The target is an Fe2+/Zn2+ uptake regulation protein from Bacillota, or possibly one domain of it.

Target sequence: MDREKERIIAKLKANGCRITKQRMELLDIILENRCSSCKEIFYRASRQDESIGIATVYRMVNALEEIGVVSRRIVYEPEETER

The site combines a helical surface with exposed strand segments and their adjoining loops. The binder is a 72-residue minibinder.

Starting sequence: QSEEEREILDEFRGLMAMGDVRAAREKLRRALRMDLSPELKEEMIREFREFLRRVAANGGSGPYTIFEFKPQ

The predicted pose of the binder on its target:
Amino acid sequence: MDREKERIIAKLKANGCRITKQRMELLDIILENRCSSCKEIFYRASRQDESIGIATVYRMVNALEEIGVVSRRIVYEPEETER
Amino acid sequence: QSEEEREILDEFRGLMAMGDVRAAREKLRRALRMDLSPELKEEMIREFREFLRRVAANGGSGPYTIFEFKPQ
Repeated sequence: MDREKERIIAKLKANGCRITKQRMELLDIILENRCSSCKEIFYRASRQDESIGIATVYRMVNALEEIGVVSRRIVYEPEETER
Repeated sequence: QSEEEREILDEFRGLMAMGDVRAAREKLRRALRMDLSPELKEEMIREFREFLRRVAANGGSGPYTIFEFKPQ
């Protein structure tokens, strides 16, 4: 965890990203759950630190995608299977 | 100013990525009342229209985005 986190931080810095306290908190949440929706990440982040907004979450996941750490997929669910 | 506009846009886009139609609409309405560049307002309107088309195509629910770690 710590070694992987440090490596990712180094990649973010190399890509020109500032490492803020909120981004470090987000990285912990994202690393804990390796496959998460933007909604899940925001929900968990805001419960720990209510000053974290969705803009911060959105920027963080974009930065991680840009450096190749995560990939995104859009899920298009049929509602009929739930009910 | 441009930092504020970037923050507004990132929040708006994040709300749409979550599939939160109500929050995204509210964010747009608030942004339109602010003293922001016309170009930003037009871009937000354009993006929201596209989002609503996806909502309609998804049976009224907002499609959502997931993020997966790649092996290192």

The binder's first helix lies against target Ile54, Ala55, Tyr58 and Arg59. A strand near its C-terminus makes backbone hydrogen bonds with two stretches of the target, Arg34 to Cys38 and Ser71 to Val75, while its third helix reaches target Tyr76. All structures and binding outcomes here are predictions, with no experiment behind them. Each mutant is made from, and compared with, the best binder so far, called the parent sequence.

Glu11→Asp, in the binder's first helix, is computed to be negative for binding. Both side chains rest against target Ile54, and both are acidic, but aspartate is one methylene shorter. Elsewhere, binder Met18 loses contact with target Phe42 and binder Thr65 loses its backbone hydrogen bond to target Cys38. These losses may outweigh a new hydrogen bond from binder Asn58 to target Tyr76. Glu11 stays.

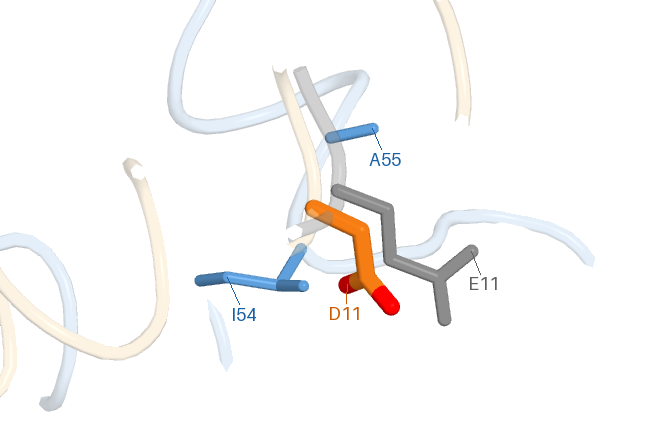
Glu11→Asp, with the old side chain in gray, the new one in orange, and target Ile54 and Ala55 in blue. Only one of the repeated predictions is pictured each time, with dashes for its possible hydrogen bonds; the text counts only contacts that most of the models share.

The predicted affinity of the Ser61→Lys mutant comes out about even with the parent sequence. The serine sits in a loop and has no stable contact with the target. The longer lysine only grazes target Tyr76, which binder Tyr64 now also touches. Such peripheral contact appears to add little, and the mutation is not kept.

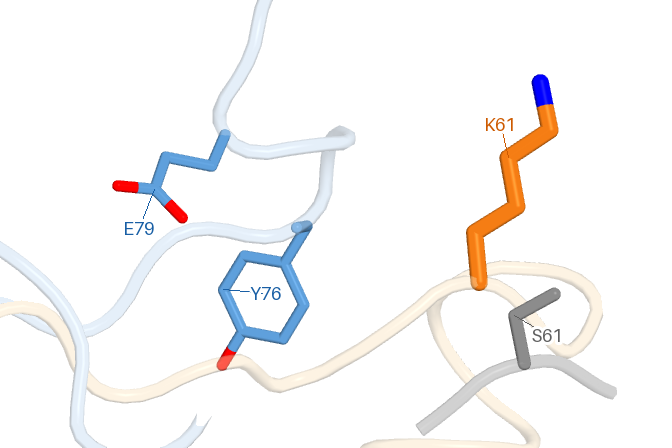
Ser61→Lys, shown with target Tyr76 and Glu79.

For Phe69→Tyr, in the binder's strand, the predicted binding outlook is positive. Phenylalanine lies against target Ile30, Leu31, Arg34, Val69 and Val70. Tyrosine gives up Ile30 and Val70, keeps the others along with the backbone hydrogen bond to Arg34, and gains a hydrogen bond to target Glu4.

A reasonable inference is that this largely nonpolar patch has a polar rim, which a ring tipped with a hydroxyl can exploit. Other shifts may contribute: binder Ala17 meets target Cys38 and binder Arg54 meets target Tyr76, although binder Lys70 stops packing against target Val69. Tyr69 enters the parent sequence.

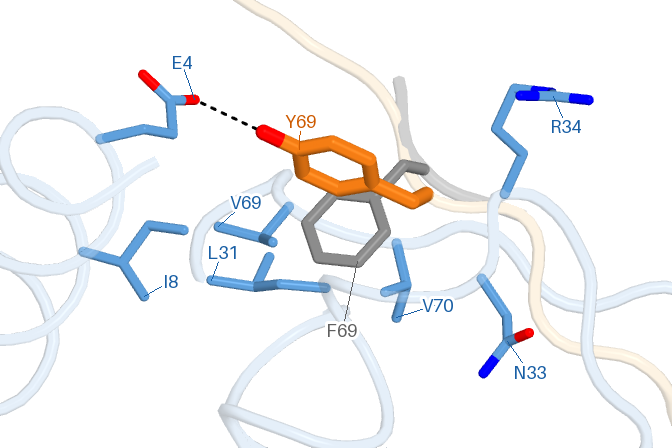
Phe69→Tyr among target residues including Glu4, Leu31, Arg34, Val69 and Val70.

Asp10→Gln, on the binding face of the first helix, is predicted to strongly disfavor binding. Aspartate touches target Ala55 and Arg59 and forms a salt bridge with the arginine. Neutral glutamine still touches Arg59 but has neither the salt bridge nor the Ala55 contact. Binder Met18 and Ile66 also lose target Phe42 and Cys35, respectively. The likely cost is giving up a charge pair with nothing in return, and Asp10 is retained.

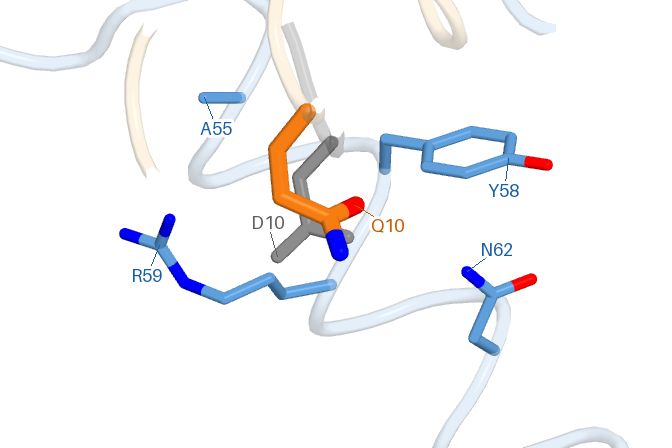
Asp10→Gln beside target Ala55, Tyr58, Arg59 and Asn62.

Computed against the parent sequence, Arg13→Tyr together with Phe67→Tyr is strongly negative for binding. In the parent, Arg13 of the first helix leans on target Tyr58, while Phe67 of the strand sits among target Cys38, Val61, Val70 and Arg72. The double mutant cannot be placed reliably on the target, so there are no new contacts to interpret. Nor can this mutant tell us which mutation is responsible. Neither is carried forward.

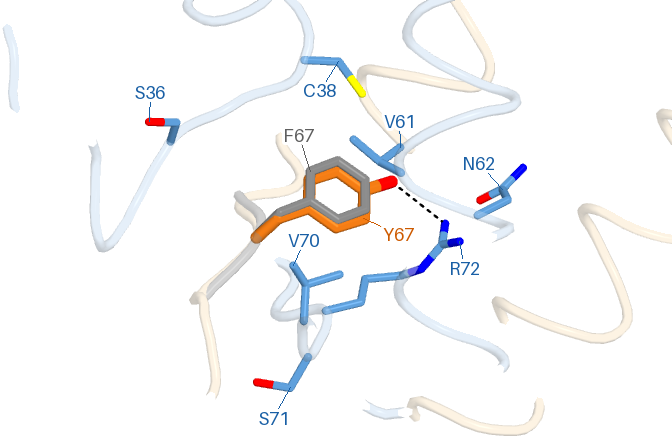
Phe67→Tyr, shown with target residues including Ser36, Cys38, Val61, Val70 and Arg72.

The modelled affinity of the Asn58→Tyr mutant falls behind that of the parent sequence. In the current parent, this third-helix asparagine touches target Tyr76 and Glu77 and hydrogen bonds to the Glu77 backbone. Tyrosine keeps only the Tyr76 contact. The small amide seems to supply a well-placed hydrogen bond that the larger ring cannot reproduce, so Asn58 stays.

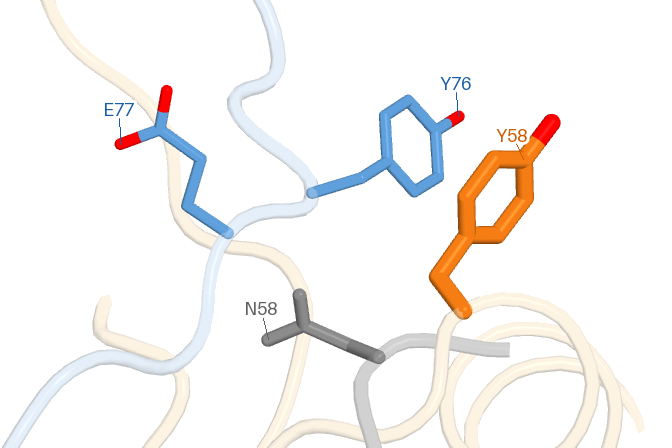
Binder Asn58→Tyr next to target Tyr76 and Glu77.

The predicted outlook for Asp10→Trp is roughly neutral. The salt bridge to target Arg59 disappears again, and binder Arg6 now lies close to that like charge. The broad indole, however, keeps target Ala55 and Arg59 and extends to Tyr58 and Asn62. Compare glutamine, which gained nothing: here the added packing plausibly pays for the lost charge pair. An even trade leaves the parent sequence unchanged.

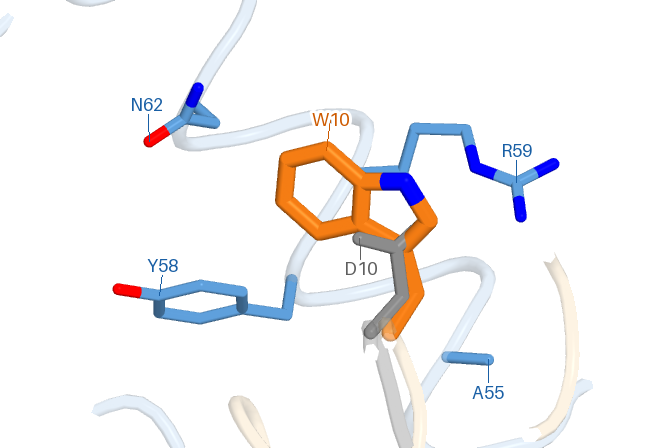
Asp10→Trp beside target Ala55, Tyr58, Arg59 and Asn62.

Arg54→Met, where the binder's third helix meets the target, has little computed influence on binding. Arginine lies against target Tyr76, and methionine touches both Tyr76 and Ile74. Each offers a long, flexible chain for packing, which suggests that the charge is not essential here. The extra contact brings no clear benefit, and Arg54 remains.

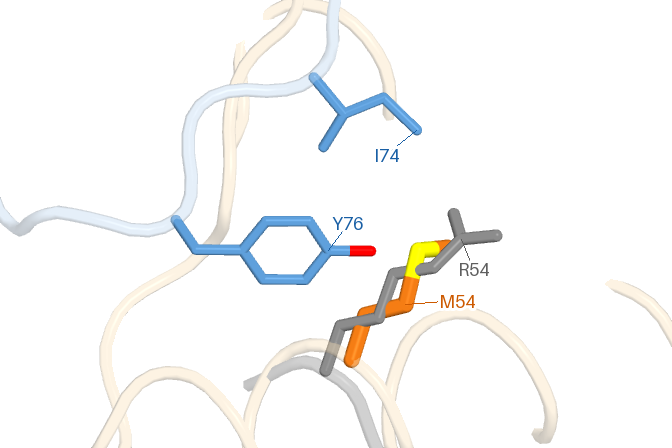
Binder Arg54→Met with target Ile74 and Tyr76.

Asn58→Phe combined with Phe67→Gln is computed to be negative for binding. At binder position 58, phenylalanine keeps target Tyr76 but loses Glu77 and the hydrogen bond to its backbone. At position 67, glutamine loses the packing against target Cys38, Val61, Val70 and Arg72, as well as the backbone hydrogen bond to Ser36. It merely brushes target Arg34, Cys35, Ser36 and Ser71.

Binder Ala17, Arg54 and Ile66 also lose contacts, while binder Gln72 picks up target Ile8. A polar amide is probably a poor substitute for a ring in a mostly nonpolar pocket, but both mutations remove interactions and their shares cannot be separated. The pair is dropped.

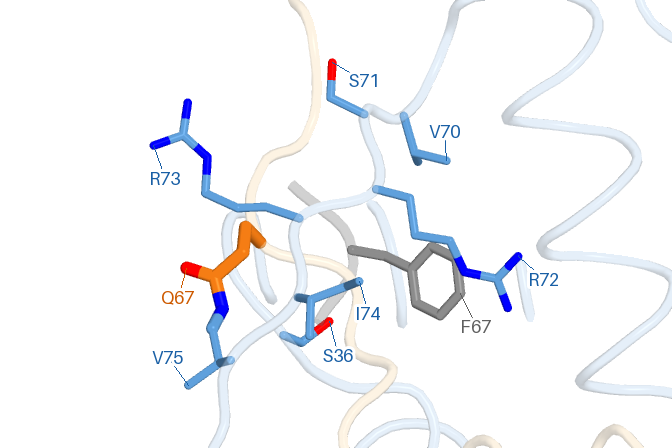
Phe67→Gln, shown with target Ser36 and the stretch from Val70 to Val75.

The predicted affinity of the Tyr64→Gln mutant comes out far ahead of the parent sequence. At the start of the binder's strand, tyrosine rests on target Ser37 and Val75 and makes a backbone hydrogen bond with Val75. Glutamine keeps only that bond, and binder Arg54 gains contact with target Ile74. These contacts do not readily explain so large a gain. Gln64 joins Tyr69 in the parent sequence.

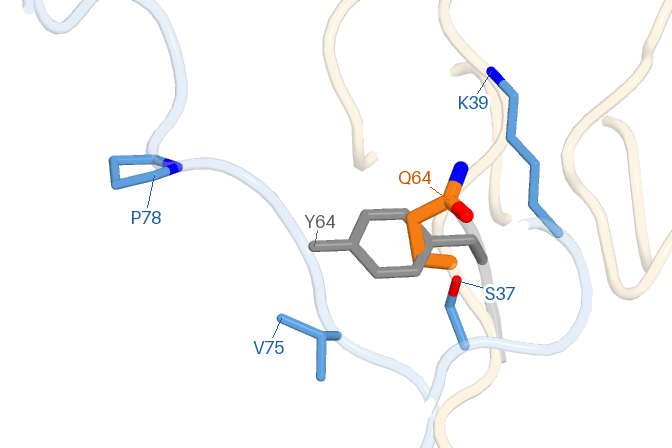
Tyr64→Gln with target Ser37, Lys39, Val75 and Pro78.

Thr65→Ser, within the binding strand, is predicted to disfavor binding. Both residues make a backbone hydrogen bond with target Cys38 and touch target Arg72. Binder Gln64 gains a hydrogen bond to target Ser37, while binder Ala17 loses target Tyr58. Since the contacts of position 65 itself are unchanged, the cause may be conformational: threonine is branched at its beta carbon and generally favors a strand more than serine does. Thr65 is kept.

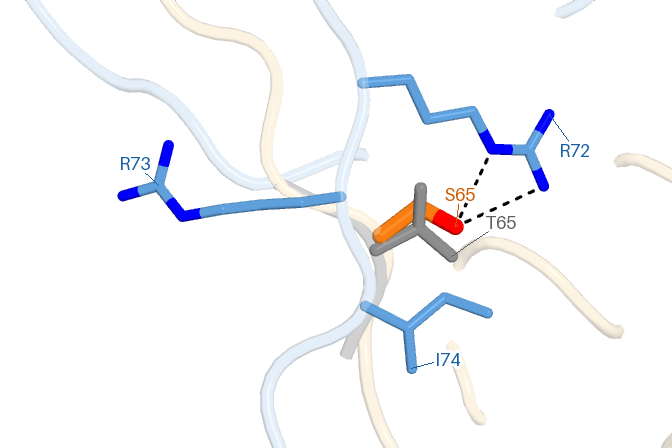
Thr65→Ser alongside target Arg72, Arg73 and Ile74.

Computed against the parent sequence, Asn58→His is strongly negative for binding. Histidine touches target Tyr76 but lacks asparagine's hydrogen bond to the backbone of target Glu77. Binder Arg54 and Pro63 both lose target Ile74 as well. Tyrosine, phenylalanine and histidine all miss the same bond, which suggests that the reach and geometry of the amide matter more than polarity alone. Asn58 stays.

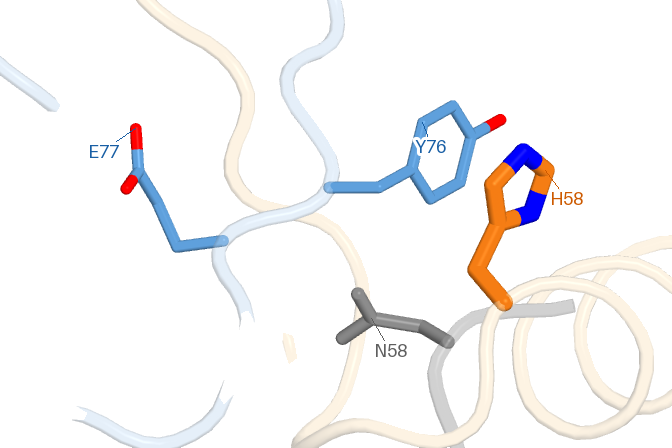
Binder Asn58→His next to target Tyr76 and Glu77.

In modelled affinity, the Glu68→Gly mutant comes out behind the parent sequence. Glycine preserves the strand's backbone hydrogen bond with target Ser71 but loses glutamate's contact with target Cys35. Binder Gln72 also loses a backbone hydrogen bond to target Glu4. Glycine makes a backbone more flexible, so a likely penalty is the greater cost of ordering the strand against the target. The mutation is not adopted.

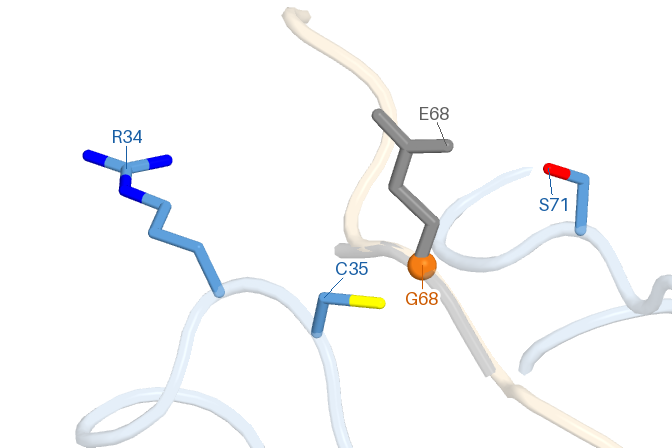
Glu68→Gly with target Arg34, Cys35 and Ser71.

For Phe67→Tyr together with Glu68→Ile, the predicted binding outlook is positive. Tyrosine keeps phenylalanine's packing against target Cys38, Val61, Val70 and Arg72, and its backbone hydrogen bond to Ser36. Isoleucine keeps the backbone bond to target Ser71 and, like glycine, loses Cys35, so that contact appears dispensable. Binder Lys70 gains a hydrogen bond to target Ser71, while binder Ala17 loses target Tyr58.

Beta-branched isoleucine may steady the strand, but neither mutation can be credited alone. The result also casts suspicion on Arg13→Tyr in the earlier pairing with Phe67→Tyr, although the surrounding sequence differs. Both Tyr67 and Ile68 enter the parent sequence.

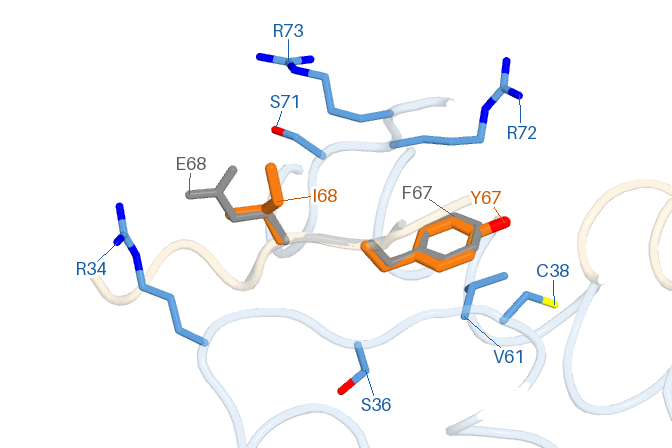
Phe67→Tyr and Glu68→Ile among target residues including Ser36, Cys38, Val61, Ser71 and Arg72.

Thr65→Ser, repeated in this new strand, is predicted to strongly disfavor binding. Again the backbone bond to target Cys38 and the contact with target Arg72 survive. This time the third helix loses packing: binder Arg54 leaves target Ile74 and Tyr76, and binder Ala57 leaves Tyr76. A hydrogen bond from binder Ser61 to the target Glu77 backbone and a contact between binder Ile68 and target Arg73 do not make up for the change. Threonine is favored in both backgrounds, perhaps because it holds the strand in shape, and it stays.

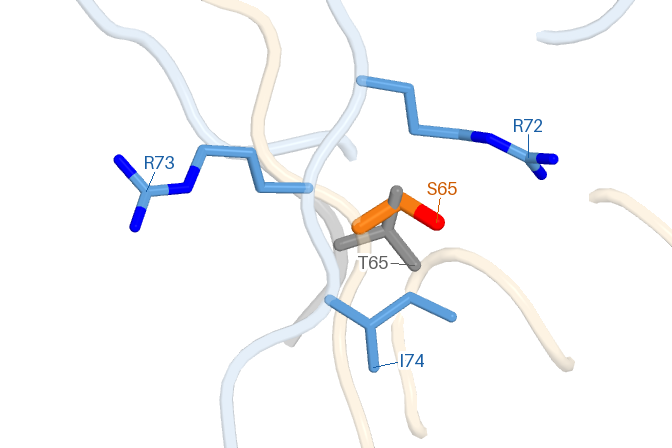
Thr65→Ser, shown with target Arg72, Arg73 and Ile74.

Glu39→Ser is computed to have an essentially neutral influence on binding. This position lies in the binder's third helix, away from the interface, and neither side chain makes a lasting contact with the target. The parent sequence is left as it is.

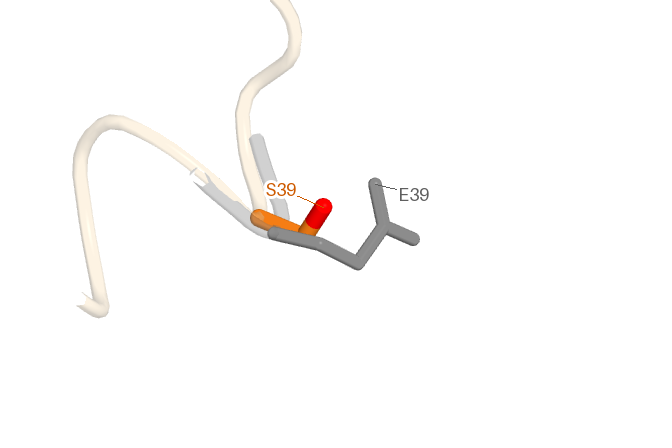
Glu39→Ser in the binder, with no target residue near enough to be drawn.

The best design overall carries Tyr64→Gln, Phe67→Tyr, Glu68→Ile and Phe69→Tyr, all in the strand. Its predicted binding is far better than that of the starting sequence, and its interface is modelled with confidence.

Final sequence: QSEEEREILDEFRGLMAMGDVRAAREKLRRALRMDLSPELKEEMIREFREFLRRVAANGGSGPQTIYIYKPQ

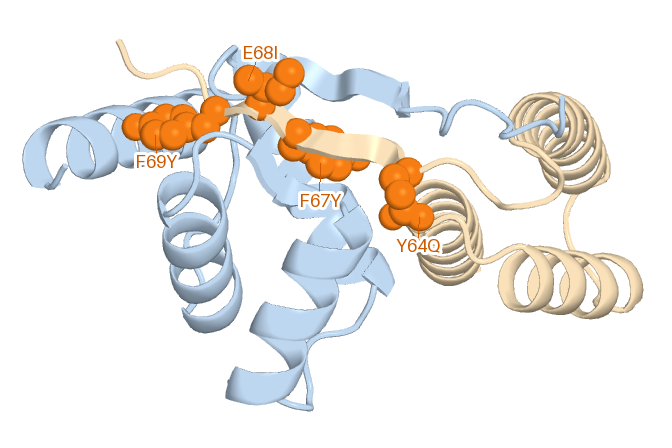
The whole final complex, with the target in pale blue, the binder in pale orange, and side chains that differ from the start as orange spheres.

Against this target, the predictions favor a binder strand that makes backbone hydrogen bonds with both target stretches. On that strand they favor glutamine over tyrosine at 64, threonine at 65, and an aromatic ring at 67 against target Cys38, Val61, Val70 and Arg72, with Tyr67 and Ile68 supported as a pair. Tyrosine is preferred at binder position 69, although its hydrogen bond to target Glu4 is absent from the final model and so is an uncertain explanation.

Outside the strand, the predictions favor binder Asp10 paired with target Arg59, with tryptophan an even substitute, and glutamate over aspartate at 11 against target Ile54. Binder position 54 accepts arginine or methionine beside target Ile74 and Tyr76, while 58 is best left as asparagine, bonded to the target Glu77 backbone. The binder changes to avoid are glutamine at 10, rings at 58, serine at 65 and glycine at 68. Tyrosine at 13 and glutamine at 67 are also suspect, though each appears only in a double mutant.